The site on phosphopantetheine adenylyltransferase from Macrococcus caseolyticus poses a mixed chemical problem. A helical face exposes methionine, leucine and tyrosine among charged side chains, while neighbouring loops offer hydroxyls, amides and bare backbone. A binder has to cover the greasy surface while compensating the polar groups for the water they lose.

Target sequence: MKNIAVIPGSFDPITLGHLDIIKRSAGLFDVVHVSVLNNASKQGFFTIEERIEMISEAVKDIPNVEVEYFQGLLVDYCNKVGAKQIVRGLRAVSDFEYEMQLTSMNKKLDDDLETLYMMTNNQYSFISSSMTKDVAKYGGDVSSIVPPNVELALKQKYAEINRRP

Starting minibinder, 94 residues: MSLREELYKKLSLIVEEFREMVKEDPDLIKDEDVAIEIVEILYYSYKKLIDEYGEEVKDDERVKELLEERRELIKEIAENLGLDFDEVIKFLEN

Co-folded model of the target and the binder:
């Protein structure tokens, strides 16, 4: 029986912190689903299609990683793909209490589902998608915090935004 | 008989626990990822209940009250994120 995990997130955009968690999970599970939540927020910086493309490129050399999006309950998605584990990254600035509450609710919805927390490597512990966008907004160097394709996408997006009348 | 009541209680507990979380720490819902996951759970847990036990459950007076409590909490979270509540509901409904 395959050991399948889901790594959910907004990935707006994917960072090296996310990629670290994905790579480490790929070493622990038979299949890893990197799953972009298609949510009601219209304030996403990248479209779902852009996010899927960026993630797929960043993980293209990892054969047991699947990239897709979902809408609805995480537990139903996990059951659909046959996953028994959710993997979430913890950073130095993460609020673990809120993560525990979400885990508790998902457990009430599906008692067979487990959430595993993986500590982010120290070199990535202060990286977030929002911080990454802030650095890029002001022309800062993001090459040490995101994959190369994401760096290019950030530059292009802000160049487009800055040309608006 | 207790199965239907057990499901009502499960959804009620979900709504009550999230209401309490938001009340105890209003800054919780300023993190967009946390807040959106709460909204998804609040909305789709009810849909899951209806899909499993039939639509006649939605006509129950207790379920109607719970739907109003759920709606109020989703609205509060959406507004704290600067989102239009009607647009959020339309997205969740497809």
């Amino acid at each position: 029986m395959k050991n399948i995990a889901v790594i959910p997130g907004s990935f707006d955009p994917i960072t090296l912190g996310h990629l670290d968690i994905i790579k480490r999970s790929a070493g622990l599970f038979d299949v890893v689903h990197v799953s972009v939540l298609n949510n009601a927020s219209k304030q996403g910086f990248f479209t779902i299609e852009e996010r899927i493309e960026m993630i797929s490129e960043a993980v293209k050399d990892i054969p047991n990683v699947e990239v897709e999006y979902f809408q609805g309950l995480l537990v139903d998605y996990c059951n659909k793909v046959g996953a028994k584990q959710i993997v979430r990254g913890l950073r130095a600035v993460s609020d673990f209490e809120y993560e525990m509450q979400l885990t508790s609710m998902n457990k009430k919805l599906d008692d067979d589902l487990e959430t595993l927390y993986m500590m982010t490597n120290n070199q990535y512990s202060f990286i977030s998608s929002s911080m990454t966008k802030d650095v890029a907004k002001y022309g800062g160097d993001v090459s040490s915090i995101v994959p190369p394709n994401v760096e290019l996408a950030l530059k292009q997006k802000y160049a487009e935004i800055n040309r608006r009348p | 008989m207790s199965l239907r009541e057990e499901l009502y209680k499960k959804l009620s507990l979900i709504v009550e626990e999230f209401r309490e979380m938001v009340k105890e720490d209003p800054d919780l819902i300023k993190d967009e990822d946390v807040a959106i996951e709460i909204v998804e759970i609040l909305y789709y847990s009810y849909k899951k209940l209806i899909d499993e036990y039939g639509e006649e459950v939605k006509d129950d007076e207790r379920v109607k009250e719970l739907l109003e409590e759920r709606r109020e909490l989703i609205k509060e979270i959406a507004e704290n994120l600067g989102l239009d509540f009607d647009e959020v509901i339309k997205f969740l409904e497809n």

Every structure and binding effect described here is computed, not measured. Each variant is built on the current lead, the best design so far, and compared with it. Residues belong to the binder unless marked as the target's.

## Variant 1: p.Asp25Ile + p.Val88Trp

In terms of predicted binding, p.Asp25Ile + p.Val88Trp is a step backward from the starting design. Beforehand, loop residue Asp25 hydrogen-bonds to target Tyr98, and Val88 in helix 6 rests against target Ala40. The variant cannot be placed reliably, so a lost hydrogen bond and crowding by tryptophan are only possible explanations. The starting design remains the lead.

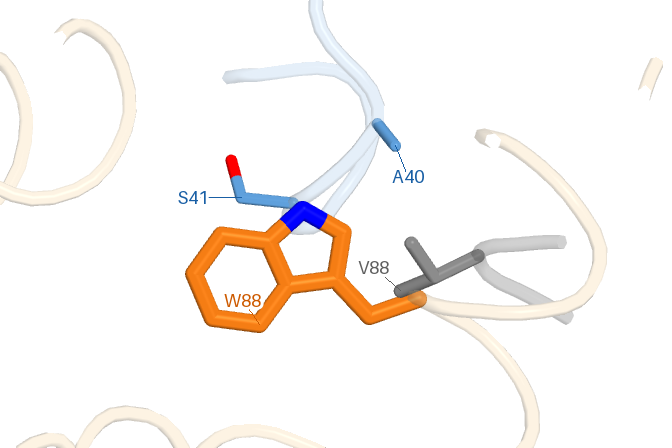
p.Val88Trp near target Ala40 and Ser41, with the old side chain gray, the new one orange and target residues blue. The close-ups each come from a single predicted structure, whose polar contacts are dashed; the text follows the consensus of the predictions, so the two can differ.

## Variant 2: p.Leu13Glu + p.Leu83Glu

With p.Leu13Glu + p.Leu83Glu, predicted binding goes up. Leu13 in helix 1 has no stable partner, whereas Glu13 forms a salt bridge with target Lys108. Loop residue Leu83 simply leans on target Ser41, while Glu83 hydrogen-bonds to it and to the backbone of target Lys42 and Gln43.

Both carboxylates seem to suit their polar surroundings, though their contributions cannot be separated here. Despite a lost hydrogen bond from Glu37 to target Asn106, this becomes the current lead.

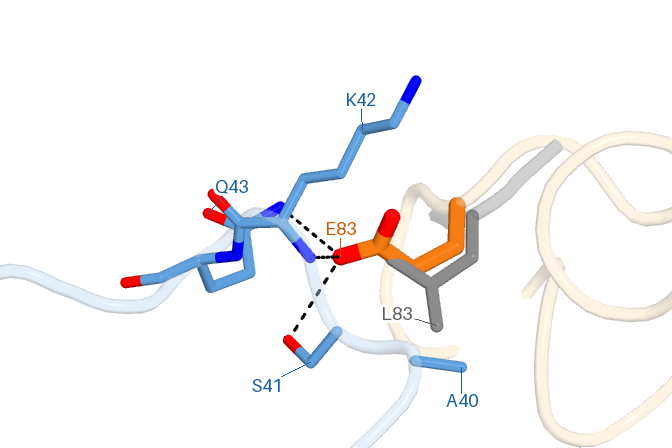
p.Leu83Glu beside target Ala40, Ser41, Lys42 and Gln43.

## Variant 3: p.Asp31Phe

The p.Asp31Phe variant underperforms the current lead in modelled binding. Loop residue Asp31 only grazes target Arg91, and Phe31 finds no lasting contact. Lys48 also leaves target Leu109. The ring may be left exposed where a charge is more comfortable, and it is not kept.

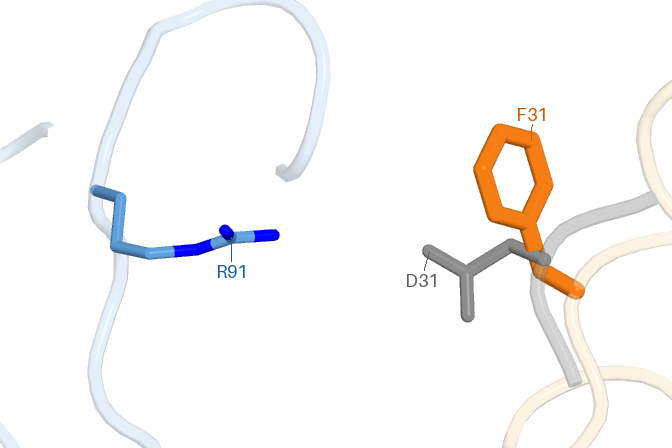
p.Asp31Phe near target Arg91.

## Variant 4: p.Leu92Thr

In a word, the prediction for p.Leu92Thr is worse, and by a wide margin. Leu92 in helix 6 merely brushes target Gln71, so losing that contact explains little. Elsewhere, Phe18 and Ile41 lose target Leu102 and Met105, respectively. Leucine may support the binder's own fold better than polar, β-branched threonine, and it stays.

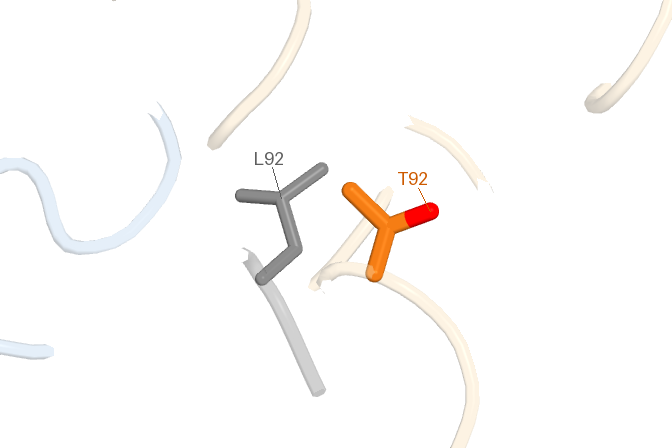
p.Leu92Thr, with the old binder overlaid on the new pose and no target residue near enough to draw.

## Variant 5: p.Phe91Ser

Flag on p.Phe91Ser: possible slight loss of predicted affinity. Phe91 in helix 6 spreads across target Asn38, Asn39, Ala40 and Gln71, with a backbone hydrogen bond to the last. Ser91 reaches only target Ala40. New contacts, including Leu92 against that alanine, may cushion the loss of the ring. The lead keeps Phe91.

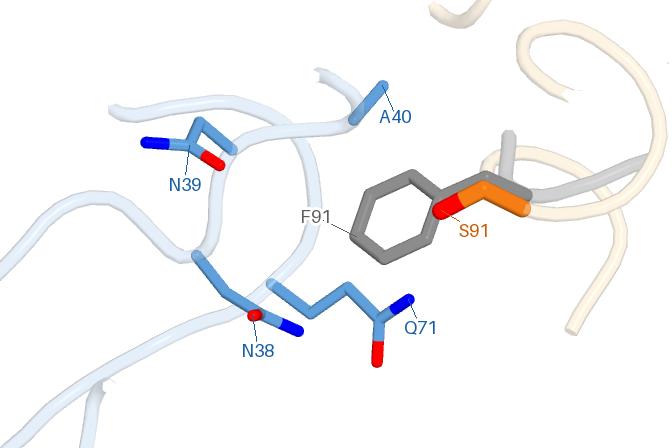
p.Phe91Ser beside target Asn38, Asn39, Ala40 and Gln71.

## Variant 6: p.Ile14Val + p.Ser45Val

For computed binding, p.Ile14Val + p.Ser45Val is a large step backward. In the current lead, Ile14 in helix 1 covers target Met105 and Leu109, and Ser45 in helix 3 meets the same leucine. No reliable binding arrangement emerges afterwards. Shortening Ile14 could leave a gap, and branching at position 45 could crowd its neighbours. Neither substitution is retained.

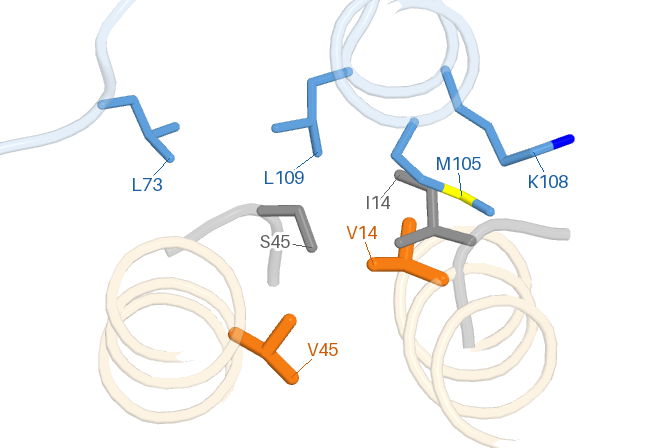
p.Ile14Val + p.Ser45Val near target Leu73, Met105, Lys108 and Leu109.

## Variant 7: p.Gly82Tyr + p.Glu83Trp

If you make p.Gly82Tyr + p.Glu83Trp, expected binding stays about level. Loop position 82 skims target Gln43 either way. Trp83 keeps a hydrogen bond to target Ser41 and lies against target Gln43, but gives up glutamate's bonds to the backbone. Added packing may offset them. The lead is unchanged.

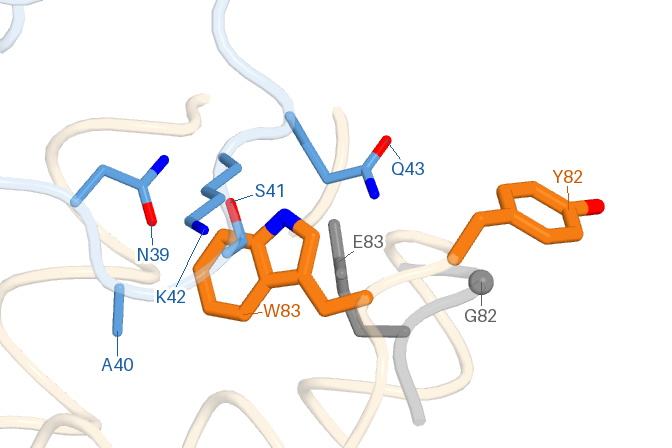
p.Gly82Tyr + p.Glu83Trp along target Asn39 through Gln43.

## Variant 8: p.Ile41Leu + p.Glu83Leu

The p.Ile41Leu + p.Glu83Leu variant's predicted binding falls short of the current lead's. Position 41 in helix 3 switches from target Met105 to target Leu102, while Leu83 has no stable hold on the target. Leucine's side chain cannot replace glutamate's hydrogen bonds, a plausible cost, though the repacking may also matter. Both substitutions are dropped.

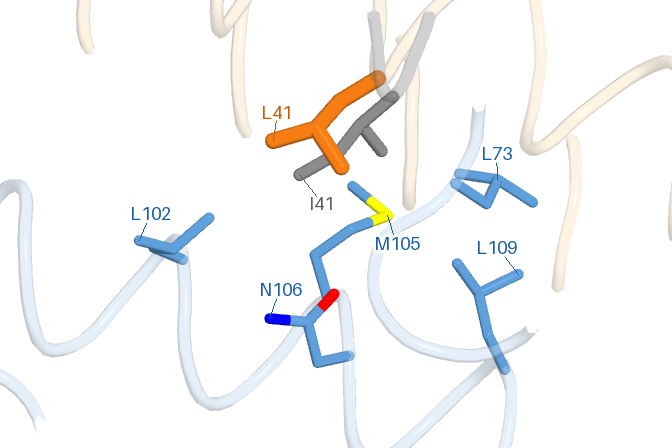
p.Ile41Leu among target Leu73, Leu102, Met105, Asn106 and Leu109.

## Variant 9: p.Glu17Leu

The one-word forecast for p.Glu17Leu is worse. Glu17 in helix 1 lies against target Met105, but Leu17 meets target Gln101 instead, and Glu13 loses its salt bridge to target Lys108. The greasier residue apparently unsettles this helix's contacts without improving coverage of the methionine. Glu17 stays.

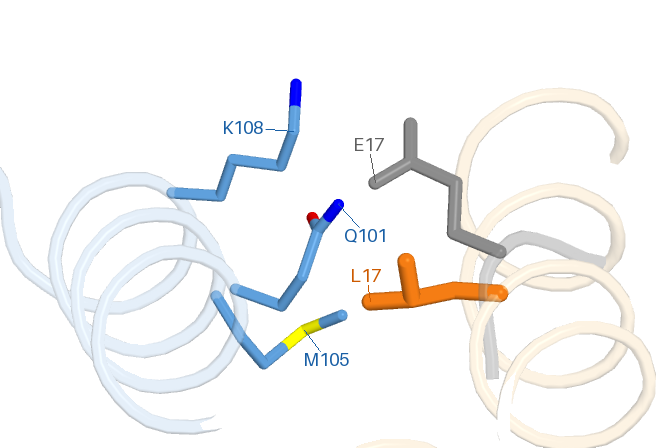
p.Glu17Leu near target Gln101, Met105 and Lys108.

## Variant 10: p.Ile41Phe + p.Phe91Gln

Flag on p.Ile41Phe + p.Phe91Gln: possibly no change in predicted affinity. Where Ile41 touches target Met105, Phe41 also reaches target Leu73, Leu102, Asn106 and Leu109. Gln91, however, retains only target Ala40, and Ile14 and Phe18 each lose some hydrophobic contact. Gains and losses may cancel, and the pair is not adopted.

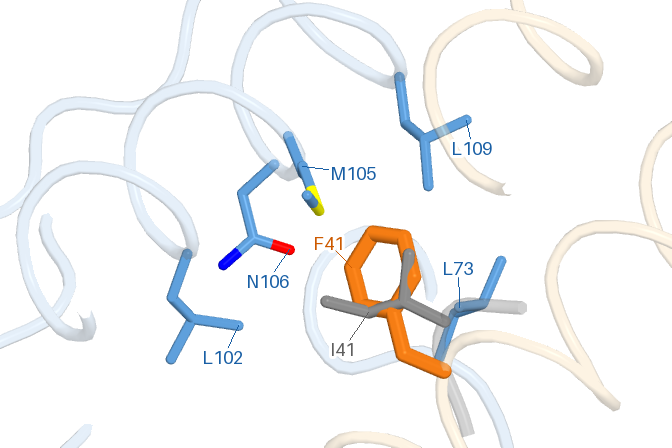
p.Ile41Phe among target Leu73, Leu102, Met105, Asn106 and Leu109.

## Variant 11: p.Glu13Lys

In modelled binding, p.Glu13Lys is a step back from the current lead. Lys13 still lies alongside target Lys108, but the salt bridge is gone and both side chains are positive. This single substitution suggests that complementary charge matters here beyond simple contact. Glu13 is retained.

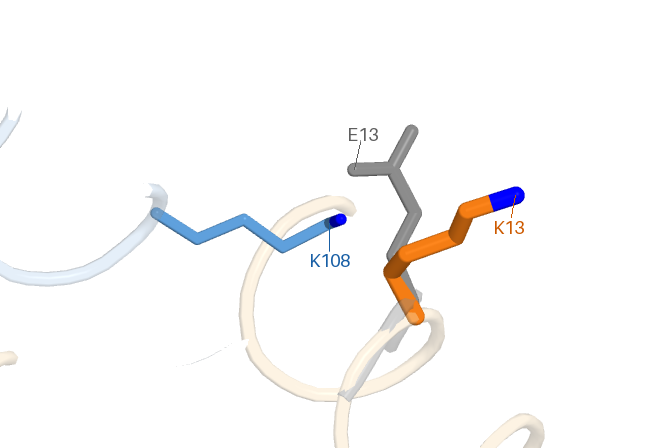
p.Glu13Lys beside target Lys108.

## Variant 12: p.Ile36Leu

Make p.Ile36Leu, and predicted binding stays put. At this helix 3 position, both isomers rest on target Asn39 and Ser41. Similar size and hydrophobicity probably make them interchangeable, even though Tyr44 loses its hydrogen bond to target Gln71. The current lead stands.

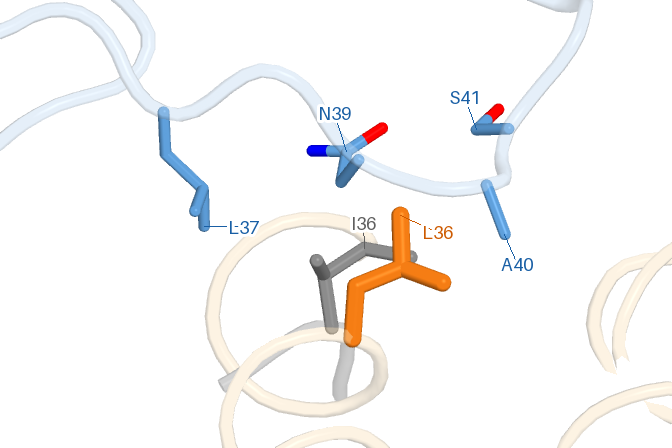
p.Ile36Leu near target Leu37, Asn39, Ala40 and Ser41.

## Variant 13: p.Asp33Phe + p.Ser45Val

The p.Asp33Phe + p.Ser45Val variant greatly underperforms the current lead in computed binding. In the lead's helix 3, Asp33 hydrogen-bonds to target Ser10 and Ser45 touches target Leu109. The variant yields no trustworthy complex. Phenylalanine's ring cannot supply that bond, and Val45 again accompanies a large loss, but neither is tested alone. Both are discarded.

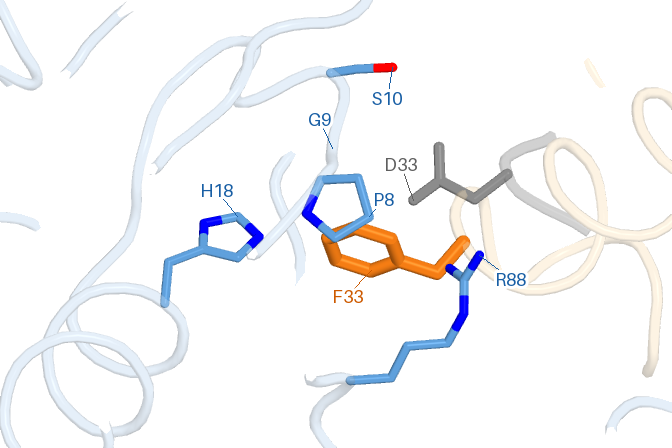
p.Asp33Phe near target Pro8, Gly9, Ser10, His18 and Arg88.

## Variant 14: p.Tyr44Leu + p.Glu87Tyr

Summed up briefly, p.Tyr44Leu + p.Glu87Tyr is predicted to be far worse. Tyr44 in helix 3 hydrogen-bonds to target Gln71 and covers target Gly72 and Leu73, whereas Leu44 scarcely reaches the surface. In helix 6, Tyr87 trades glutamate's salt bridge with target Lys42 for contact with target Ser41. The binder shifts, plausibly because both anchors go together, and the lead is unchanged.

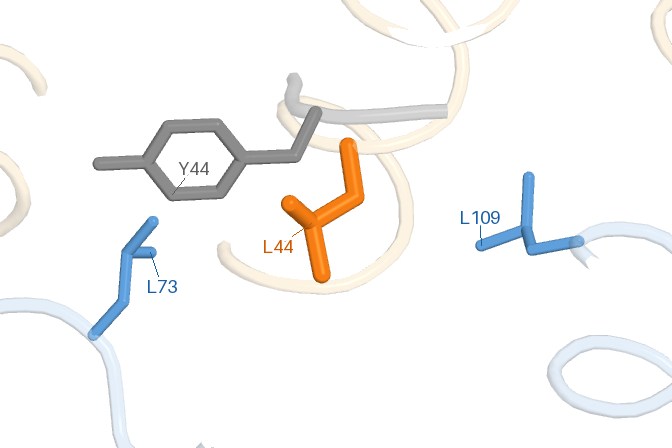
p.Tyr44Leu near target Leu73 and Leu109, with the old binder overlaid on the new pose.

## Variant 15: p.Glu37Tyr + p.Phe91Val

Flag on p.Glu37Tyr + p.Phe91Val: possible loss of modelled affinity. Tyr37 in helix 3 contacts target Leu37, Leu74 and Leu102 and hydrogen-bonds to target Asn106, but forfeits glutamate's salt bridge with target Arg88. Val91 keeps the backbone bond to target Gln71 while covering only target Ala40. The new contacts seemingly fail to repay these losses, so neither substitution carries forward.

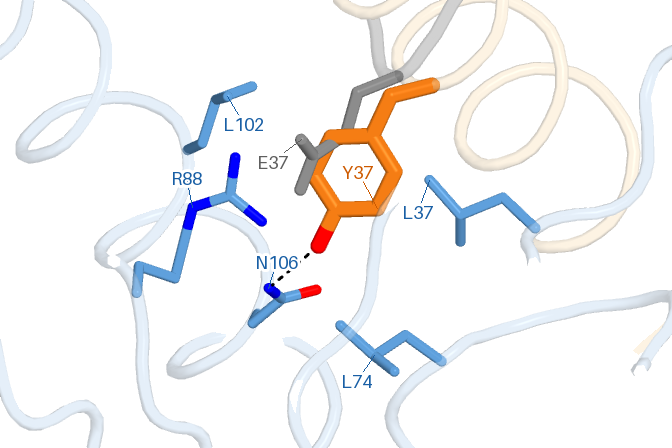
p.Glu37Tyr among target Leu37, Leu74, Arg88, Leu102 and Asn106.

## Variant 16: p.Glu17Thr + p.Ile41Ser

For expected binding, p.Glu17Thr + p.Ile41Ser is a step backward. Thr17 moves from target Met105 to target Gln101, as Leu17 does. Ser41 still touches target Met105 but offers less nonpolar surface than isoleucine. Either change could leave the methionine less well covered, and the pair is set aside.

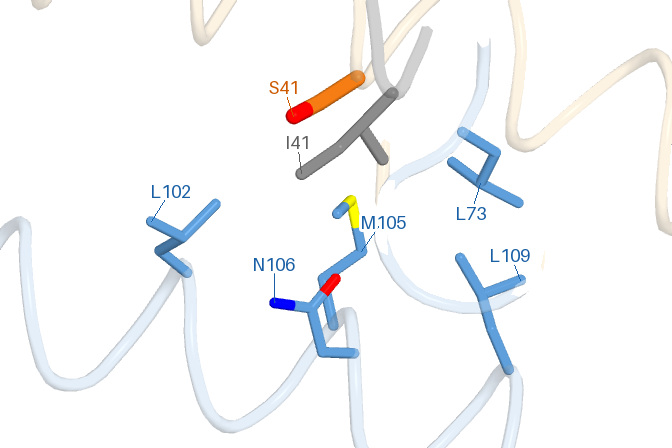
p.Ile41Ser among target Leu73, Leu102, Met105, Asn106 and Leu109.

## Variant 17: p.Asp33Glu

With p.Asp33Glu, predicted binding rises. Asp33 hydrogen-bonds to target Ser10, and Glu33 engages that residue's backbone. The extra methylene probably lets the same charge reach a better hydrogen-bonding geometry. Although Glu37 loses contact with target Leu102, this variant becomes the current lead.

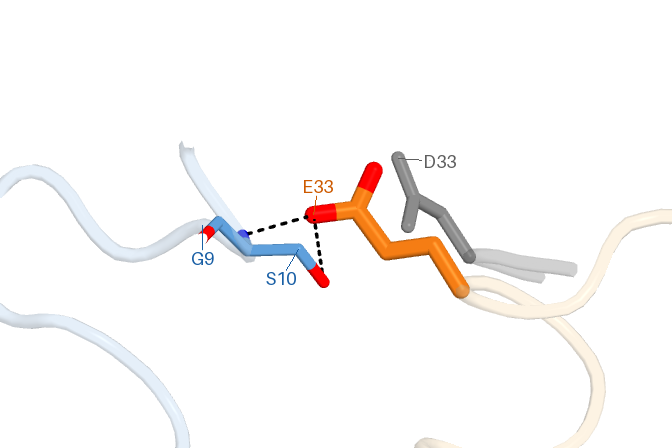
p.Asp33Glu beside target Gly9 and Ser10.

## Variant 18: p.Ile36Trp

The p.Ile36Trp variant slightly outperforms the current lead in modelled binding. Position 36 keeps target Asn39 and Ser41 and exchanges target Leu37 for target Ala40. The broad indole may cover this loop better than isoleucine or leucine, while Glu32's lost hold on target Ser41 may limit the gain. Trp36 carries forward.

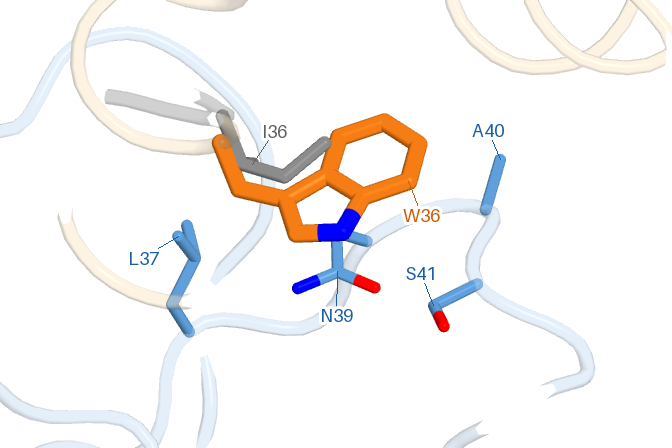
p.Ile36Trp near target Leu37, Asn39, Ala40 and Ser41.

## Variant 19: p.Glu24Lys + p.Glu40Asn

In a word, the prediction for p.Glu24Lys + p.Glu40Asn is better. Glu24 in helix 1 lacks a consistent partner, whereas Lys24 forms a salt bridge with target Glu97. In helix 3, Asn40 replaces glutamate's contact with target Leu37 by a hydrogen bond to the backbone of target Gly72. Either new interaction could account for the gain, and both substitutions are kept.

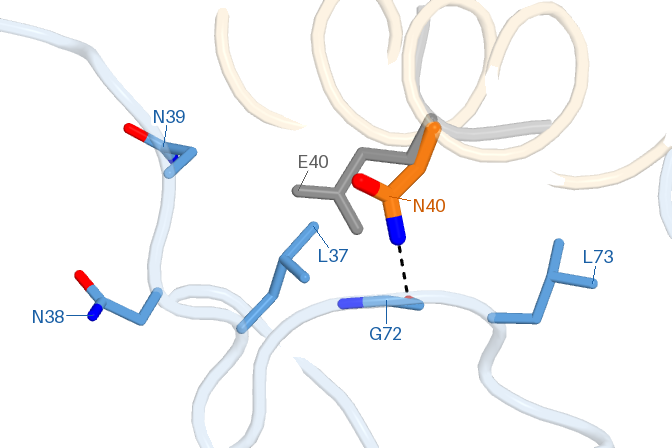
p.Glu40Asn among target Leu37, Asn38, Asn39, Gly72 and Leu73.

## The final design and what the target favors

Variant 19 is the best overall, with a confidently modelled interface and far better predicted binding than the start. It carries p.Leu13Glu + p.Glu24Lys + p.Asp33Glu + p.Ile36Trp + p.Glu40Asn + p.Leu83Glu.

Final sequence: MSLREELYKKLSEIVEEFREMVKKDPDLIKDEEVAWEIVNILYYSYKKLIDEYGEEVKDDERVKELLEERRELIKEIAENLGEDFDEVIKFLEN

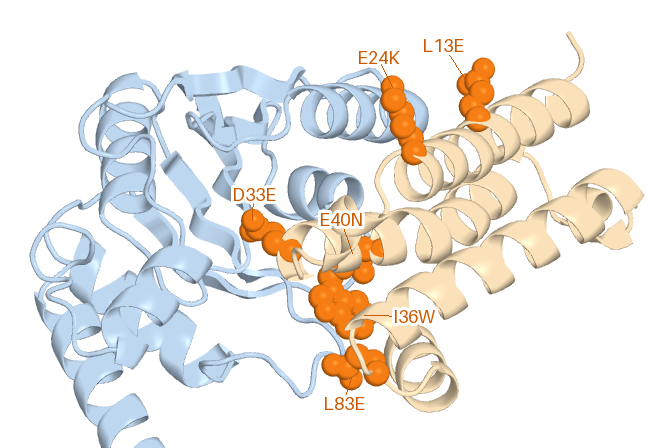
The final complex, with the target pale blue, the binder pale orange and side chains that differ from the start as orange spheres.

The predictions favor a well-covered hydrophobic centre, with Ile14, Phe18, Glu17 and a sizeable nonpolar residue at position 41 around target Met105, and small Ser45 beside target Leu109. Aromatic side chains appear to suit the target's loops: Tyr44 over target Gln71 to Leu73, and Phe91 and Trp36, each a modest advantage, over target Asn39 and Ala40.

Around these, they favor matched polar groups. Glu13 pairs with target Lys108, Lys24 with target Glu97, and Glu37 with target Arg88. Hydrogen bonds run from Glu33 and Asn40 to the target's backbone, and from position 83 to target Ser41. Of these, Glu13 and Glu33 have the cleanest support, since the others rest on paired substitutions.

The predictions argue against a positive charge at position 13, leucine at 17, phenylalanine at 31 and threonine in place of Leu92, even though that leucine hardly meets the target. With less certainty about the individual cause, they also disfavor valine at 45, bulky aromatics at 33 or 88, and giving up Tyr44 together with Glu87.